# Reading the interface between a minibinder and an IclR family regulator

The starting design is a helical minibinder of 85 residues that rests its first and fifth helices against an IclR family transcriptional regulator from Pseudomonadota. All structures and binding effects here are inferred by computation, not measured.

Target sequence: MAQRRVEAVERALTLLEAFNEDHRELSLTELSQATGFYKSTILRLMASLEVFGFVVRDERGIYRIGPACARLSPLAGEGVRLEGLVRPVLEAVRDASGETASFYIRDGDERVCLYRENGRHEVRHHLEQGARLSLDRGAAGRILRGASKAGEIQVSMGEREPSVAAAAIGIFRPGGELLGALALSGPRERFTESLERHRQTLIEKAAELEARLPHGPVTF

Starting design: SADLEEVEEEARETFRDPKFRRFARQNPGLLGPLLGYERGELSLLEAVRAFRRAARRGELIDDDPDFDFDPFKQFAEDFVRLMSQ

Predicted complex (target, then binder):
């Protein structure tokens, strides 16, 4: 037998779930329409949620998510794990190209190689996972500085290391925010011979990764 | 207050709702107070108090698939609590 549930708690949680990206502010009427609850029920439940800071109500009677939700958010442990979303894409890009695939994020004035899949050739670009590099040079650096739109490829030829070439594309969250840069890199001569194929691989795989990104938080 | 006015208007809208009226016709504990309210013999609060009593006593037959009985029970409890202050 399933453990007995408390209906008042479930109704209060249902009211919280009525809020989302598209409905950040809700009136009493809108809450009634969204939940099917009577306004008298909503008023009593919302009064309790207000006391604990889960919702706030302005002078117009409009409800919003309150500061208790912000305080609790980092304690939840896990959003969707970013590595689980990105690493399969890195593997696919590495396998299609033979070259080293990397995922970079921006941290201040630096780019961080957050995840990496080594190229399959004996001669390849070696970069340590976790390495921090300047944003001022390179394809991924230009992406992370905001130089590109979705779908645009940046290419670098020997900008950081004379014998290394790279191509990178931005990965954008559903709301349009830049999450990071997906990149391929390898020996300049070999890389250049396959540049158009690398561009197409990056475009295709970036679109696949973007399609799987959640609207909510990710964890590293 | 504006909230109490909205709650009262919602209750009056519920009393006019065909789905509720069909449900009430099957339930003397609802129909009597509904008609008493409509004839001016009961206030809105008095009618809903009577609904709450019938629900608490298990006197209501909940076999109308078109009427959401559990939300209605909660409405009766919360309306009376709110309006009795």

On binder helix 1, D3 and E6 form salt bridges with target R57 and K39, respectively, while E10 hydrogen bonds to the backbone of that lysine. On helix 5, P71 and F75 lie against target Y38, Q74 hydrogen bonds to target R11, and D78 engages target T41 and R44. Each variant is compared with the parent sequence, meaning the best design so far.

## 1. E to F at position 10

With E to F at position 10, the binder is predicted to hold the target far less firmly. Glutamate lies against target Y38 and K39 and hydrogen bonds to the K39 backbone. A phenyl ring cannot make that bond, which may be why the variant has no reliable placement.

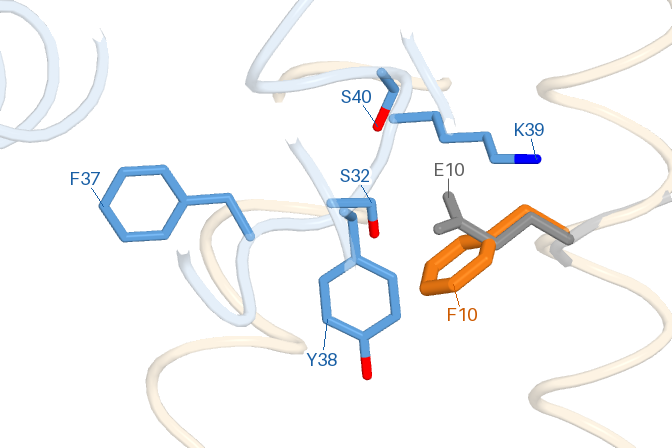
E to F at position 10, overlaid on the parent pose, with the old side chain gray, the new one orange and target residues, including Y38 and K39, blue. Here and below, any dashes link polar atoms that lie close in one sampled model; the discussion ignores those that don't recur across predictions.

## 2. D to L at position 78

D to L at position 78 is expected to strongly disfavor complex formation. Aspartate hydrogen bonds to target T41 and forms a salt bridge with target R44. Leucine has a similar branched shape but can do neither, and no dependable binding arrangement emerges.

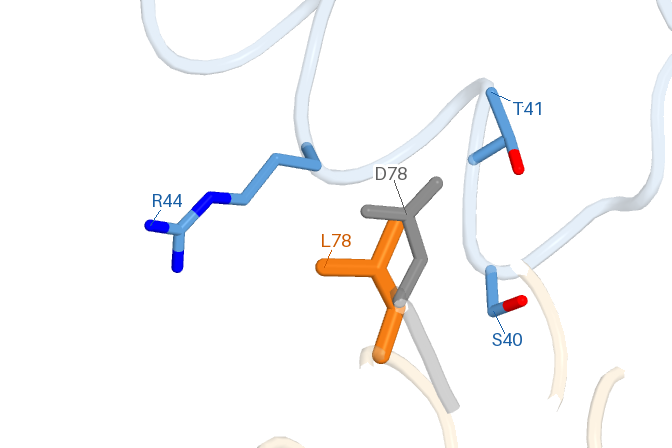
D to L at position 78, beside target S40, T41 and R44.

## 3. Changes at positions 3, 6 and 82

With D to F at position 3, E to K at position 6 and L to F at position 82 in place, predicted binding is far worse. The variant's placement is uncertain. Losing the salt bridges to target R57 and K39 is a plausible cause, as is setting a lysine near K39, but the changes cannot be judged separately.

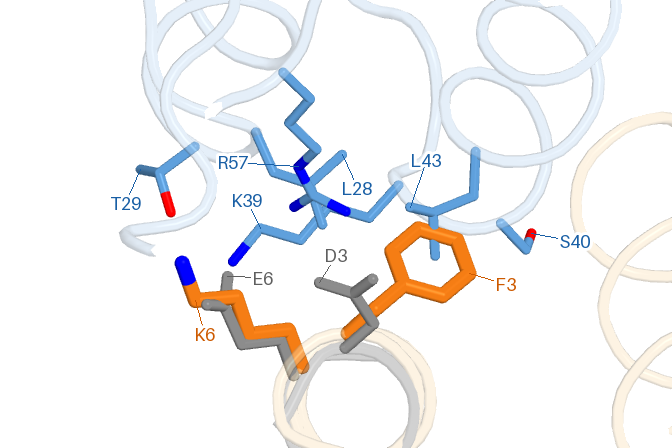
D to F at position 3 and E to K at position 6, overlaid on the parent pose near target K39, L43 and R57.

## 4. Changes at positions 10, 74 and 82

The computed effect of E to L at position 10, Q to D at position 74 and L to M at position 82 is greatly reduced target engagement. No clear docking results. Leucine cannot hydrogen bond to the target K39 backbone, though disturbing the contacts of binder Q74 with target R11, or binder L82 with target S40, may also matter.

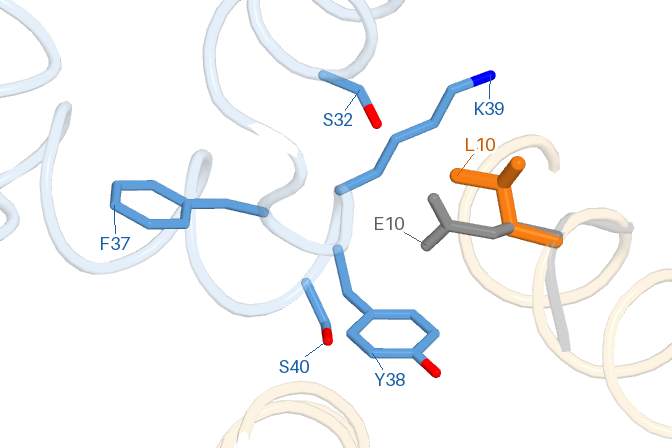
E to L at position 10, overlaid on the parent pose near target Y38 and K39.

## 5. E to D at position 10

With E to D at position 10, the binder is predicted to hold the target more firmly. The shorter acid keeps the bond to the target K39 backbone but leaves target Y38. Binder T14 now meets Y38, and binder E6 reaches target L28, while binder P71 and Q74 lose packing. Helix 1 may simply seat better. This variant becomes the parent sequence.

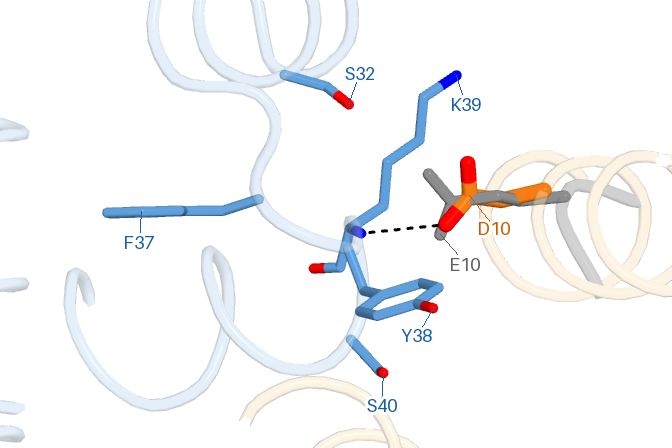
E to D at position 10, beside target Y38, K39 and S40.

## 6. Changes at positions 3, 72 and 79

Together, D to E at position 3, F to I at position 72 and F to H at position 79 are expected to strongly disfavor complex formation. The binder cannot be placed reliably, and the old contacts do not say why. Position 3 keeps the charge that pairs with target R57, and the phenylalanines only graze target Y38 and S40. They might instead support the binder's own fold.

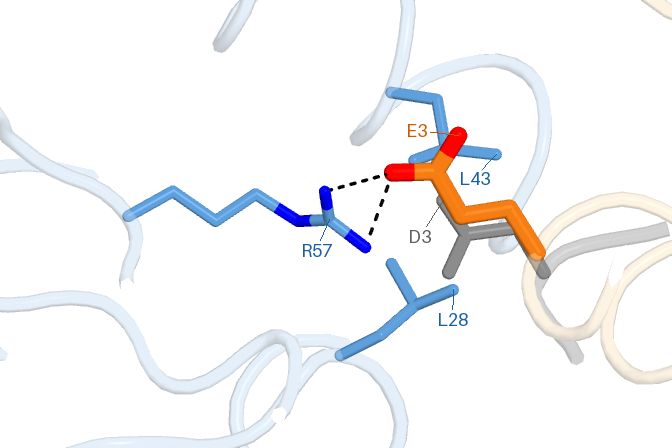
D to E at position 3, beside target L28, L43 and R57.

## 7. D to T at position 78

With D to T at position 78 in place, modelled binding is far worse. Threonine could in principle hydrogen bond to target T41, but it has no charge for target R44, and its branching suits helices poorly. No settled arrangement appears, suggesting that polarity alone is insufficient.

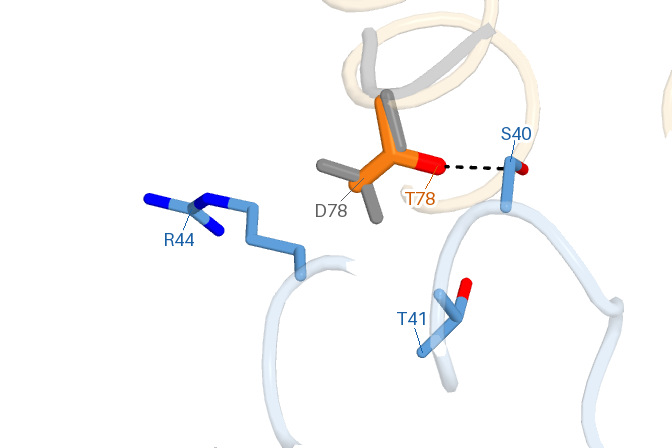
D to T at position 78, beside target S40, T41 and R44.

## 8. Changes at positions 36, 71 and 81

The computed effect of G to A at position 36, P to N at position 71 and R to E at position 81 is improved target engagement. Binder N71 hydrogen bonds to the backbone of target G36 and rests against Y38 in the same loop. Binder E81 stays against target R44 without arginine's like charge, and binder L82 gains packing with target S40, L43 and R44.

Binder A36 makes no lasting target contact, though alanine may steady helix 3. No single change can take the credit, and all three enter the parent sequence.

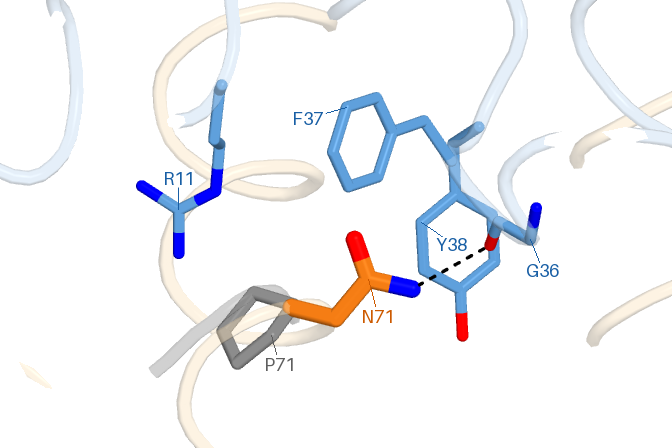
P to N at position 71, beside target R11, G36 and Y38.

## 9. T to M at position 14

With T to M at position 14, the binder is predicted to hold the target about as firmly. Both side chains lean on target Y38, so the longer, more hydrophobic one apparently adds little. The parent sequence keeps threonine.

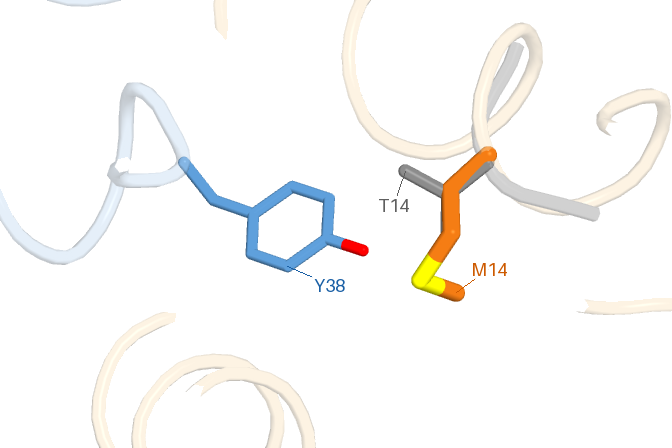
T to M at position 14, beside target Y38.

## 10. Q to W at position 74

Q to W at position 74 is expected to leave complex formation essentially unaffected. Glutamine now only brushes target R11 and T41, whereas tryptophan covers target E7, A8 and R11 and hydrogen bonds to E7. The cost of shielding charged groups from water may offset these gains. Glutamine stays.

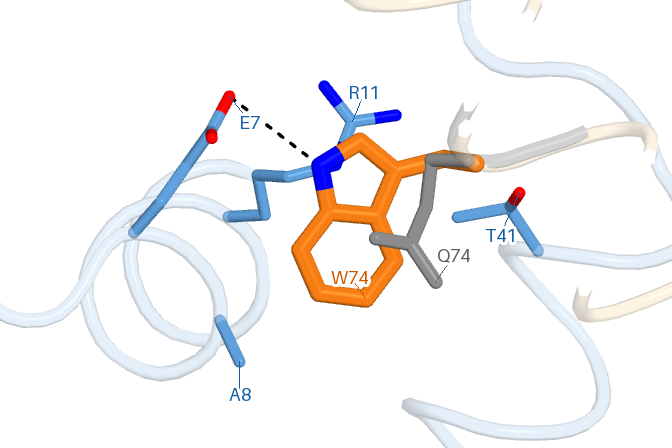
Q to W at position 74, beside target E7, A8 and R11.

## 11. D to E at position 10

With D to E at position 10 in place, predicted binding is about the same. Glutamate keeps the bond to the target K39 backbone and regains target Y38. Binder Q74 meets target T41 again, while binder E6 leaves target L28. Aspartate stays, but its advantage in variant 5 seems to depend on the surrounding sequence.

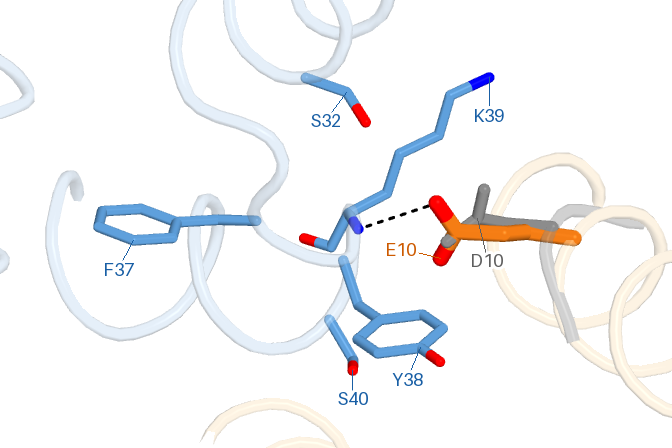
D to E at position 10, beside target Y38 and K39.

## 12. D to S at position 70

The computed effect of D to S at position 70 is target engagement comparable to that of the parent sequence. Serine removes a negative charge near target E7 and hydrogen bonds to target E7 and R11. These contacts look favorable and do not explain the lack of gain. The change is not kept.

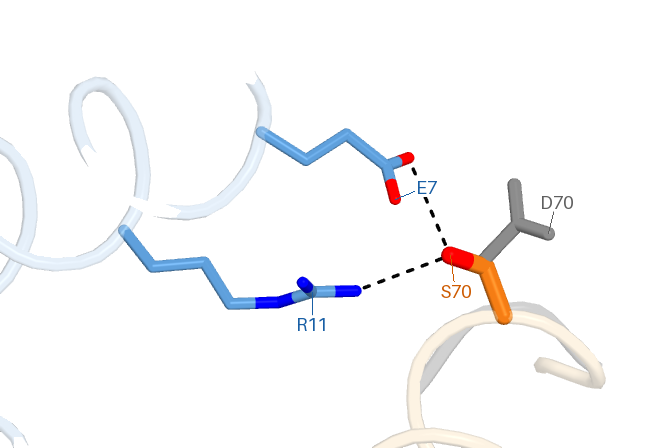
D to S at position 70, beside target E7 and R11.

## 13. Changes at positions 10, 81 and 82

With D to E at position 10, E to R at position 81 and L to F at position 82, the binder is predicted to hold the target less firmly. The first change is neutral alone, which points toward the others. Binder R81 again puts positive charge beside target R44, and binder F82 keeps target L43 but loses leucine's packing against S40 and R44. Either or both could be responsible.

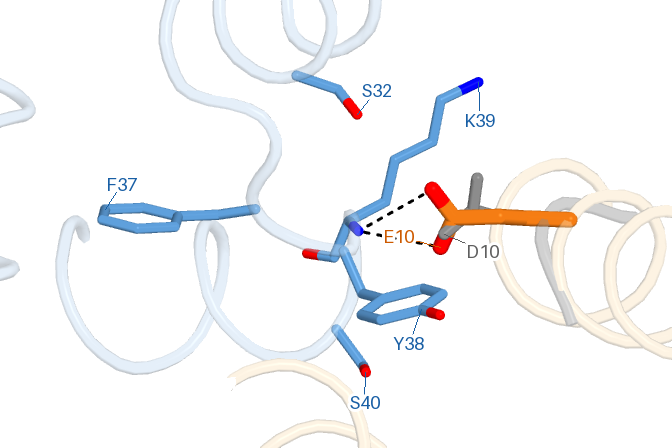
D to E at position 10, near target Y38, K39 and S40.

## 14. D to G at position 78

D to G at position 78 is expected to disfavor complex formation. Glycine gives up the hydrogen bond to target T41 and the salt bridge to target R44. However, binder E81 takes over the salt bridge, and the backbone of binder F75 bonds to target S40. Glycine may leave room for this compensation where leucine and threonine do not.

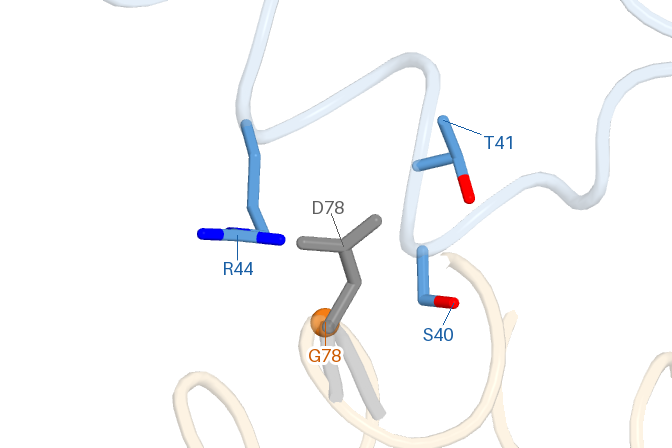
D to G at position 78, beside target S40, T41 and R44.

## 15. N to W at position 71

With N to W at position 71 in place, modelled binding is far worse. Tryptophan spreads over target R11, F37, Y38 and T41 but forfeits the bond to the target G36 backbone. Binder E81 and L82 lose packing against target R44, and L82 also leaves target L43, suggesting that the bulky ring displaces helix 5.

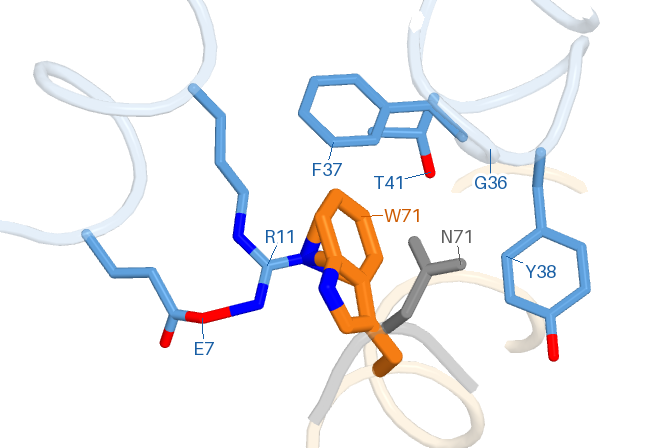
N to W at position 71, beside target R11, G36, F37 and Y38.

## What this target wants from a binder

Variant 8 is the best overall and is predicted to bind far better than the starting design. It carries E to D at position 10, G to A at position 36, P to N at position 71 and R to E at position 81.

Final sequence: SADLEEVEEDARETFRDPKFRRFARQNPGLLGPLLAYERGELSLLEAVRAFRRAARRGELIDDDPDFDFDNFKQFAEDFVELMSQ

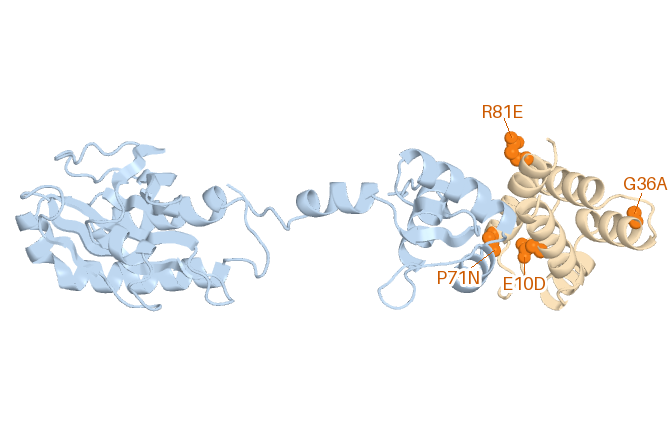
The final complex, with the target pale blue, the binder pale orange and side chains that differ from the start as orange spheres.

The predictions favor two acidic anchors on the binder: aspartate or glutamate at position 10 for the target K39 backbone, and aspartate at position 78 for target T41 and R44. Evidence from combined changes also supports acids at positions 3, 6 and 81, facing target R57, K39 and R44, along with a compact polar residue at position 71 and leucine at position 82. Binder V7 and F75 supply packing but are never varied.

Positions 14, 70 and 74 tolerate the changes tried, even though added contacts bring no predicted gain. The predictions argue against removing either anchor's carboxylate, against a large ring at position 71 and, more tentatively, against positive charge facing target K39 or R44.